# Reading the interface between a minibinder and ribosomal protein eL30

The starting design is a 71-residue helical minibinder set against eL30, a large ribosomal subunit protein from Euryarchaeota. All structures and outcomes here are computed predictions, and none comes from an experiment.

Target sequence: MDVNREIKRTVDTGKVILGTNKSINSLKTGNAKMIIYTQNCPKSIKEDILYYSKISSIPILEFGGTSLELGTVCGKPFLVSVMAVMSPGESNILSGGKVYGN

Starting design: SKEEKEALKKELDEIAYKAIKFIRENFSLEEQMILMKILYDIMSGIYKENGLEMDDAIKMMDDISEELRDQ

Structure prediction before any mutation:
Amino acid sequence: MDVNREIKRTVDTGKVILGTNKSINSLKTGNAKMIIYTQNCPKSIKEDILYYSKISSIPILEFGGTSLELGTVCGKPFLVSVMAVMSPGESNILSGGKVYGN
Amino acid sequence: SKEEKEALKKELDEIAYKAIKFIRENFSLEEQMILMKILYDIMSGIYKENGLEMDDAIKMMDDISEELRDQ
Repeated sequence: MDVNREIKRTVDTGKVILGTNKSINSLKTGNAKMIIYTQNCPKSIKEDILYYSKISSIPILEFGGTSLELGTVCGKPFLVSVMAVMSPGESNILSGGKVYGN
Repeated sequence: SKEEKEALKKELDEIAYKAIKFIRENFSLEEQMILMKILYDIMSGIYKENGLEMDDAIKMMDDISEELRDQ
């Protein structure tokens, strides 16, 4: 799977939330279908994502780049450390996720 | 010293907020993407040179980006 292409396709054809606080809220409420977070995402934020993903059984995917690079992949001129997939649209992004710690 | 590092972080937070806001308000989408990369690289370098935690830099710029996106 080309993760960058599938993320772009999700943004273009699906429904996403961009931003750490709003994405974690969607994770806590069980509304997100997947959470994507960056390699350079702060440790405390990664710990929260892992905790709530396990509780909510929502798959997560680590993006192999920085918050700046994820923003660029999304076609946005800002940092994105965390995003939520609410609908994959035409993408295969949901195939790339895993619920860790089961 | 610890006090000097905290003072620098506060000053950098204020500068980053002003810079990101200015970039968002005054440039085309393509220019904003280029300028955000430049700002990110500069802030990262300053944090590294001064022994500041990179998690703090990322959180600061991430929070600013999310706040200004919602406007």

Two binder helices form the interface. On helix 2, Leu29, Gln32 and Met33 gather around Pro77 in a target loop, while Lys37 and Tyr40 rest on the target's Leu68. Helix 3 runs from the target's Pro42, met by Asp55 and Ile58, past its Ser81 and Phe78, to its Thr20–Lys22 helical turn, where binder Glu66 hydrogen-bonds to the backbone. This design is the first lead, and each round modifies the current lead.

## Round 1: D55E+I58V

Basically, D55E+I58V pushes predicted binding downward. On helix 3, Glu55 keeps the aspartate's contact with target Pro42 and its hydrogen bond to the target's Lys43 backbone. Val58, one carbon smaller than isoleucine, still touches target Asn40 but no longer packs against Pro42. That lost packing is a plausible cause, though the replacements are not separated.

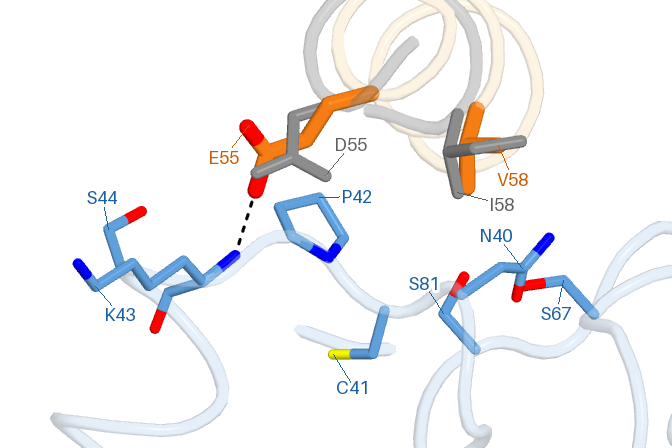
D55E+I58V near target Asn40, Pro42 and Lys43, with old side chains gray, new ones orange and target residues blue. Throughout, dashed lines are the polar contacts of just the one model drawn; a bond that most other predictions lack is treated as absent in the text.

## Round 2: D55K+S65A

Versus the current lead, D55K+S65A is predicted to bind far worse. No reliable pose emerges, so there are no new contacts to read. Lys55 reverses the charge beside target Lys43, and Ala65 removes a hydroxyl where serine bonded to the target's Leu79 backbone. Either change could be responsible.

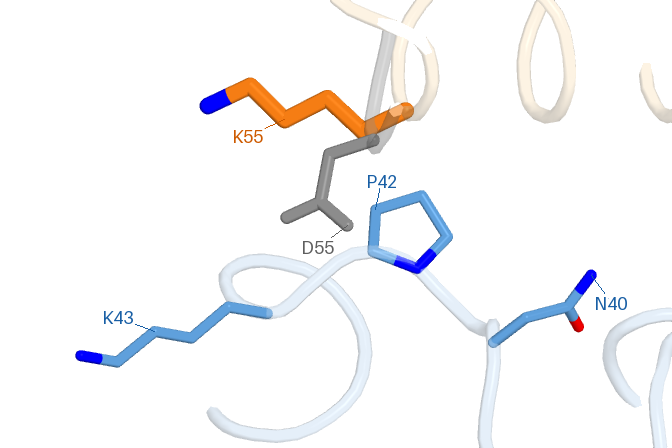
D55K beside target Asn40, Pro42 and Lys43.

## Round 3: M33L+I58T

For M33L+I58T, the model expects binding to fall sharply. Again the binder's placement is uncertain. Its Met33 lay along target Gly75, Lys76 and Pro77, a surface that branched leucine may follow less easily, while Thr58 brings a smaller, polar group to the site by target Pro42. The blame cannot be divided.

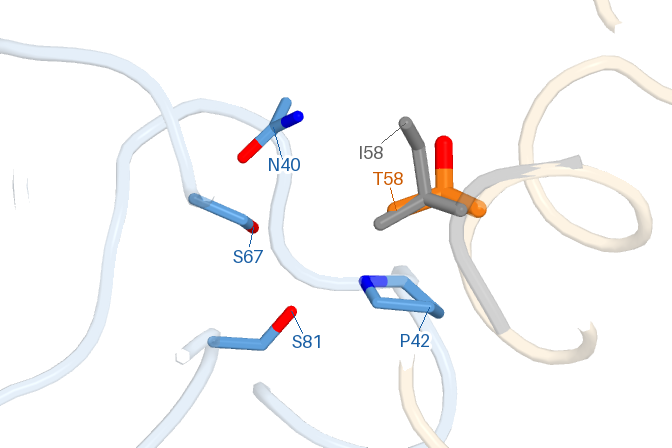
I58T with target Asn40, Pro42, Ser67 and Ser81.

## Round 4: Y40W+K59Q

Y40W+K59Q pushes predicted binding downward. The binder's Tyr40 hydrogen-bonded to target Asn40 and packed on Leu68 and Leu79; tryptophan keeps only Leu79. Gln59, like the lysine before it, merely grazes the target. Binder Asp62 and Ser65 also lose hydrogen bonds, to target Ser81 and Leu79 respectively. The bulkier ring may disturb the fit, but it is not tested alone.

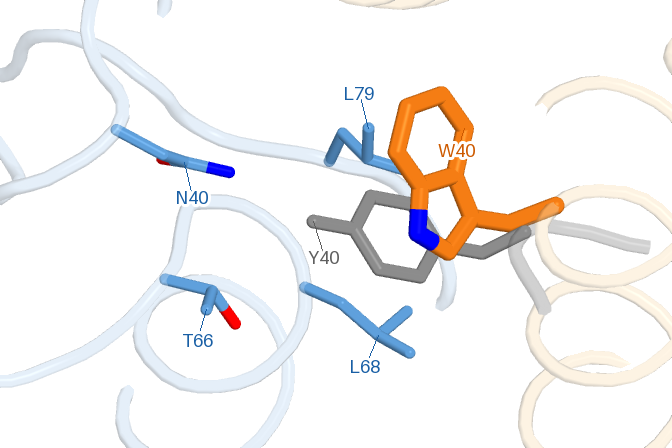
Y40W among target Asn40, Leu68 and Leu79.

## Round 5: S1G+I23Q

Versus the current lead, S1G+I23Q is predicted to bind better, and it becomes the new lead. Neither the binder's N-terminal residue nor position 23 on helix 1 steadily touches the target, before or after. Elsewhere, binder Ile20 gains packing on target Phe78, and binder Met36 on target Leu68 and Pro77. This suggests an indirect shift in how the helices settle, attributable to neither replacement individually.

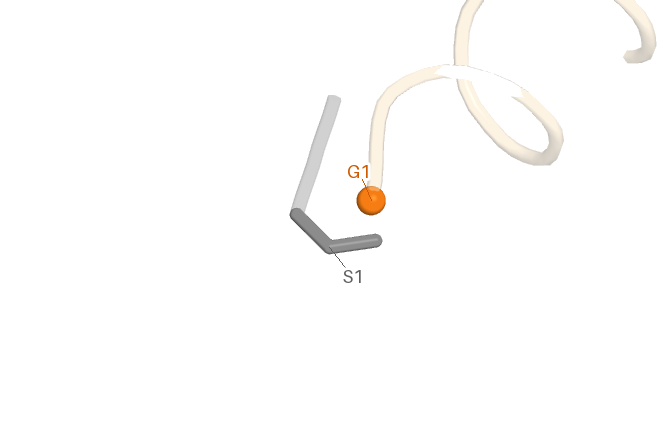
S1G, with no target residue close enough to be drawn.

## Round 6: I58S

For I58S, the model expects binding to fall steeply. Isoleucine packed against target Pro42, whereas serine only brushes its surroundings. Binder Met33 also slips off target Gly75 and Lys76, and the contacts gained elsewhere evidently do not compensate. This single replacement suggests that position 58 needs nonpolar bulk, which fits the earlier valine and threonine results.

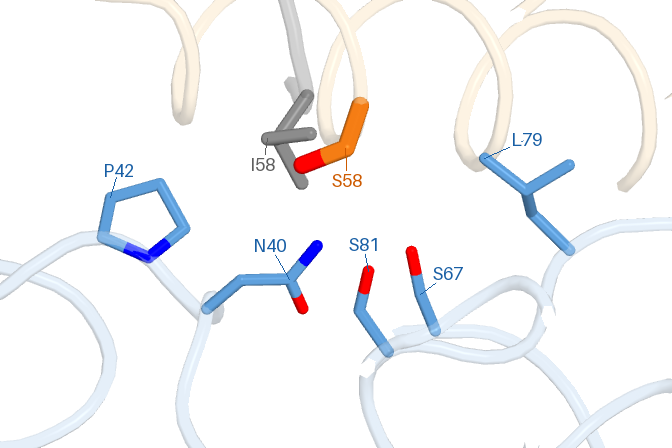
I58S near target Asn40, Pro42, Leu79 and Ser81.

## Round 7: K37Y

Basically, K37Y lowers predicted binding. Both side chains pack on target Leu68 from helix 2, and binder Ile58 even gains contact with target Asn40, so the contacts do not explain the decline. Perhaps a rigid ring suits this spot less well than a flexible chain.

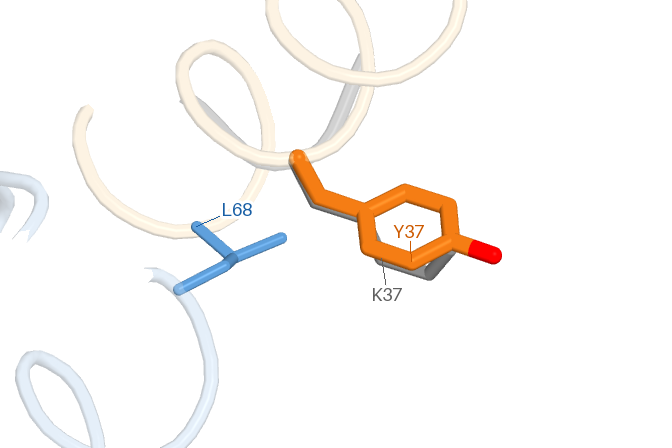
K37Y against target Leu68.

## Round 8: R69W

Versus the current lead, R69W is predicted to bind better, and it is carried forward. Near the end of helix 3, arginine packed on target Leu18 and Phe78 and bonded to the Leu18 backbone, but its positive charge sat close to target Lys22. Tryptophan gives up Leu18 and lies against target Pro77 and Phe78.

Proline and phenylalanine rings make good partners for a broad aromatic surface. That packing, with relief from charge repulsion, probably outweighs the losses, which include binder Ile20's contact with target Phe78.

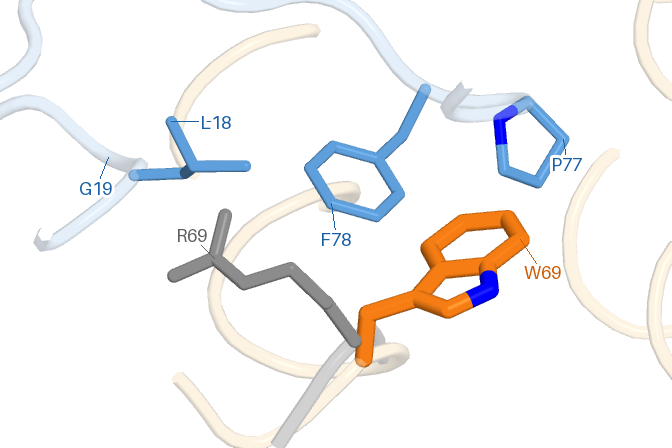
R69W with target Leu18, Pro77 and Phe78.

## Round 9: A57L

For A57L, the model expects binding to hold, so the current lead stays. Neither side chain at this helix 3 position makes steady contact with the target. Added nonpolar bulk seems to offer little when it has no target surface to cover.

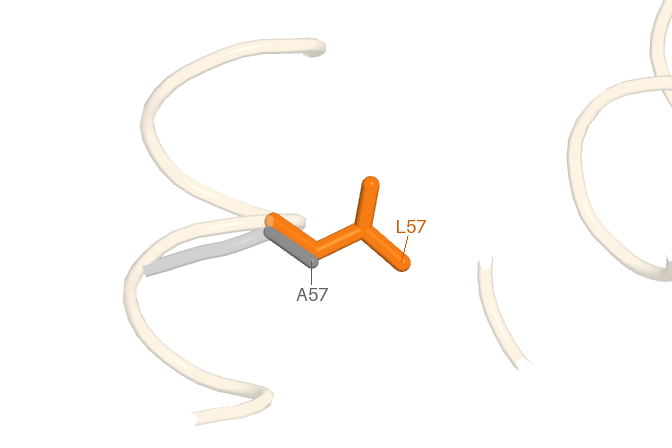
A57L, with no target residue near enough to appear.

## Round 10: Q32R+D70E

Q32R+D70E pushes predicted binding far downward. Glu70, in the binder's tail, forms a salt bridge with target Lys22, which aspartate only skims in the current lead. Arg32 still packs on target Pro77, but binder Trp69 loses that proline and binder Met33 loses target Lys76. Arginine may crowd this loop, although the pairing leaves that unproven.

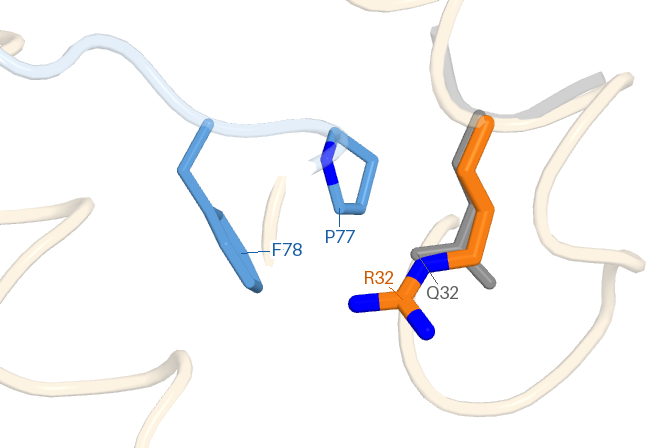
Q32R beside target Pro77 and Phe78.

## Round 11: D62E

Versus the current lead, D62E is predicted to bind about equally well and is not kept. The longer acid preserves the hydrogen bonds to target Thr20 and Ser81 and adds packing and a backbone bond at Ser81. Meanwhile, binder Glu66 loses its contacts with target Gly19 and the Lys22 backbone, so gains and losses may cancel.

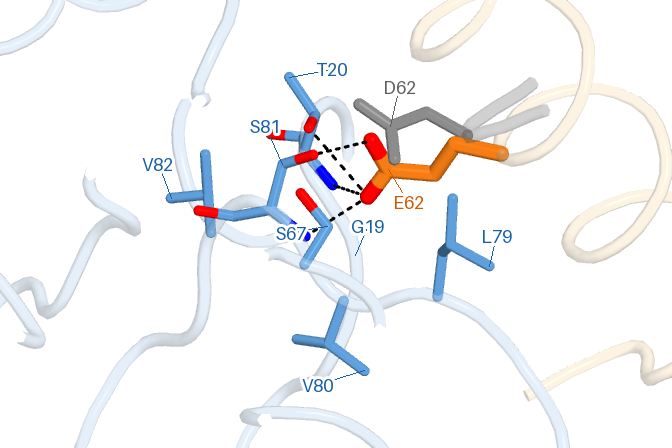
D62E with target Thr20, Leu79 and Ser81.

## Round 12: D62E+D70E

For D62E+D70E, the model expects binding to hold, leaving the lead unchanged. Glu62 again bonds to target Thr20 and Ser81, while binder Glu66 sheds some backbone bonds. Glu70 hardly reaches target Lys22. Compared with round 11, adding D70E makes no clear difference, which casts suspicion on Q32R in round 10.

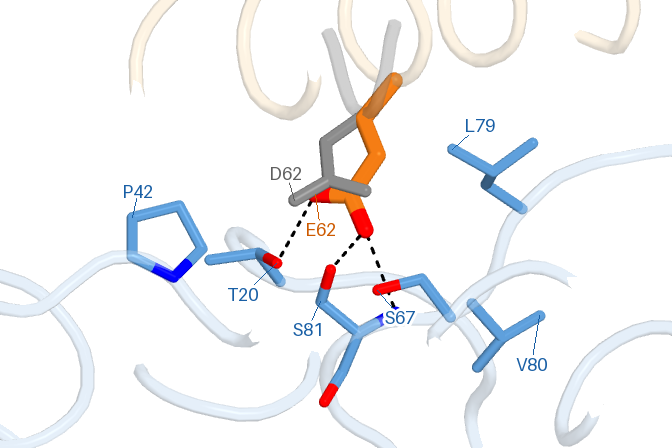
D62E near target Thr20, Pro42, Leu79 and Ser81.

## Round 13: Y40L+D70E

Basically, Y40L+D70E leaves predicted binding where it was, and the lead stays. Binder Leu40 loses the tyrosine's hydrogen bond to target Asn40 and only grazes target Leu79, while Glu70 forms a salt bridge with target Lys22. Either the tyrosine is dispensable or the salt bridge offsets its loss.

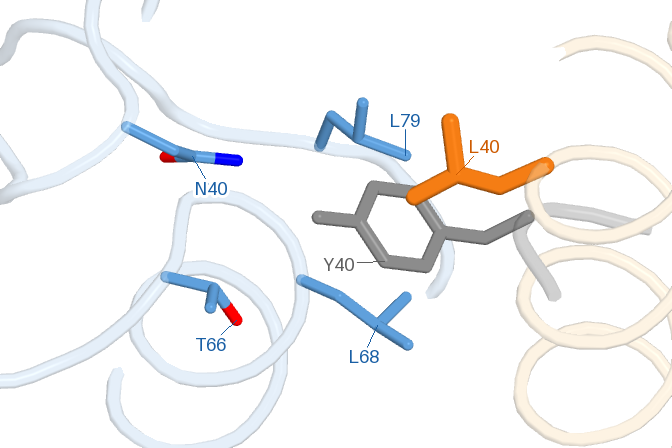
Y40L among target Asn40, Leu68 and Leu79.

## Round 14: K37R

Versus the current lead, K37R is predicted to bind about as well and is not adopted. Arginine packs on target Leu68 as lysine does. Both offer a flexible hydrocarbon stretch with a tip that can stay in water, which may be why this swap is tolerated where tyrosine was not.

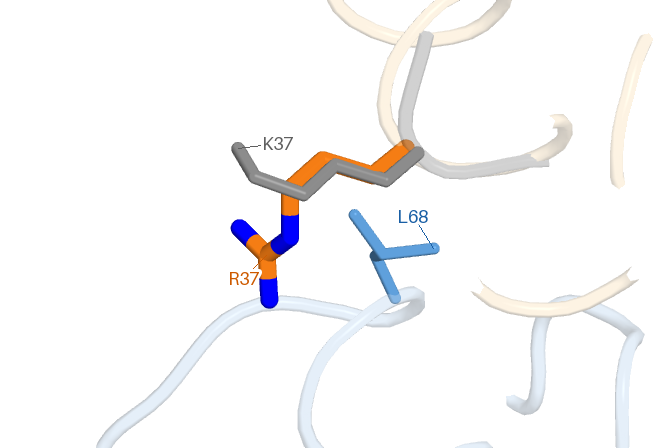
K37R against target Leu68.

## Round 15: Q32R+Y40L

For Q32R+Y40L, the model expects a large fall in binding. Binder Leu40 again has little contact, and Arg32 stays on target Pro77 while binder Trp69 loses it, just as in round 10. New backbone hydrogen bonds from helix 3 do not rescue the design. Since Y40L and D70E were tolerated together, Q32R is the likely cause of both drops.

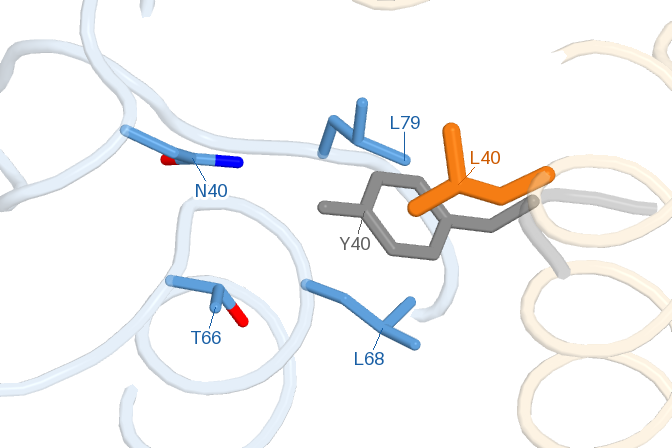
Y40L with target Asn40, Thr66, Leu68 and Leu79.

## Round 16: L29F+K37I

L29F+K37I drives predicted binding far downward. Binder Phe29 extends leucine's contact with target Pro77 to Gly75 and Lys76, while binder Met33 loses Lys76. Ile37 still packs on target Leu68. The ring may compete with methionine for the loop, or branched isoleucine may fit poorly; this pair cannot tell us which.

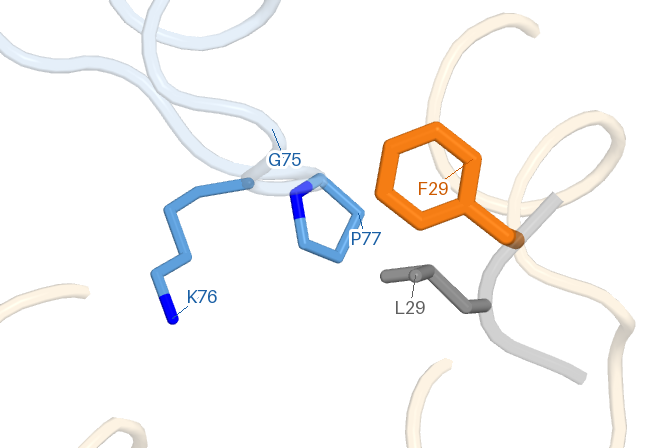
L29F along target Gly75, Lys76 and Pro77.

## Round 17: K37Q+Q71M

Versus the current lead, K37Q+Q71M is predicted to bind about equally well, so neither replacement is kept. Gln37, also flexible and polar-tipped, maintains contact with target Leu68. At the binder's C-terminus, Met71 retains target Leu18 and adds Phe78, but loses the backbone bond to Lys22. Binder Asp62 and Glu66 lose hydrogen bonds too, perhaps offsetting the new packing and a bond gained between binder Lys59 and target Ser44.

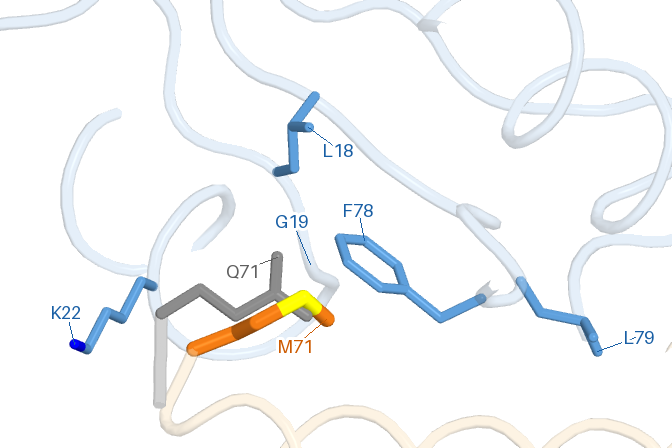
Q71M near target Leu18, Lys22 and Phe78.

## Round 18: D62Y+W69Y

For D62Y+W69Y, the model expects binding to fall sharply. Tyr69 keeps the tryptophan's partners, target Pro77 and Phe78. Tyr62 bonds to target Thr20 but only packs on Ser81, where aspartate made a hydrogen bond. Further along helix 3, binder Asp55 and Ile58 both lose target Pro42. A ring at 62 may lever that end away, though W69Y could also contribute.

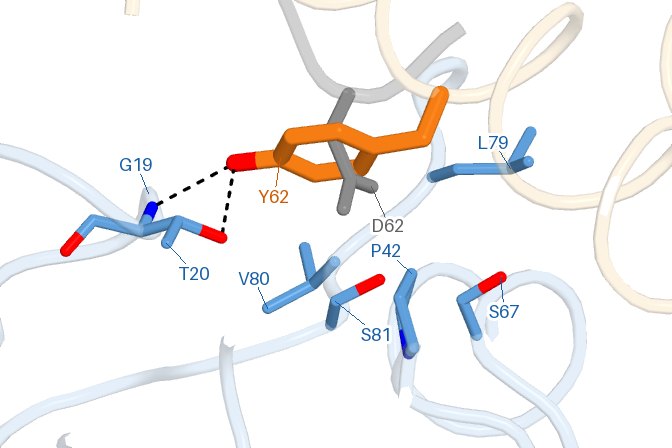
D62Y with target Thr20, Pro42, Leu79 and Ser81.

## What this target wants from a binder

The best design is the round 8 lead, carrying S1G+I23Q+R69W. It is predicted to bind far better than the start, with a confidently modelled interface.

Final design: GKEEKEALKKELDEIAYKAIKFQRENFSLEEQMILMKILYDIMSGIYKENGLEMDDAIKMMDDISEELWDQ

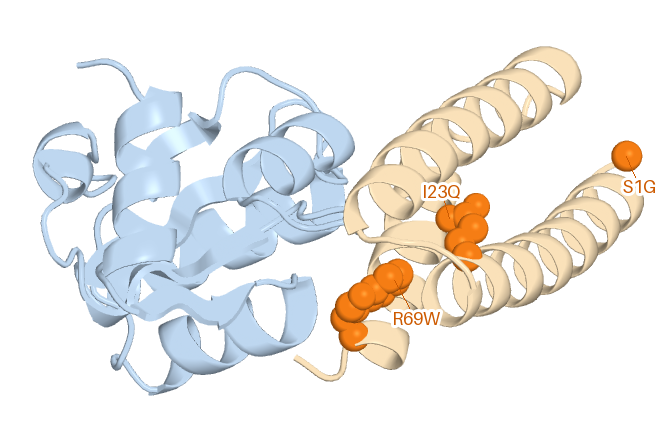
The final complex, with the target pale blue, the binder pale orange and side chains that differ from the start as orange spheres.

The predictions favor nonpolar cover at both ends of helix 3: isoleucine at 58 against target Pro42, and tryptophan at 69 against target Pro77 and Phe78. Between them, position 62 accepts either acid for bonding to target Thr20 and Ser81. Binder Asp55 and Glu66 supply bonds to the target backbone, though neither is tested alone.

On helix 2, the favored design keeps Leu29, Gln32 and Met33 around target Pro77, Met36 on target Leu68 and Leu79, and a flexible, polar-tipped residue at 37. Binder Tyr40 bonds to target Asn40 but may be replaceable.

The predictions argue against a small polar residue at 58, tyrosine at 37 and, very probably, arginine at 32. Lysine at 55 and rings at 29 or 62 are suspect only from paired replacements. Extra contacts alone are a poor guide: several designs gain some yet fare worse, often while loosening their modelled hold on the target's Pro42 or its Gly75–Pro77 loop.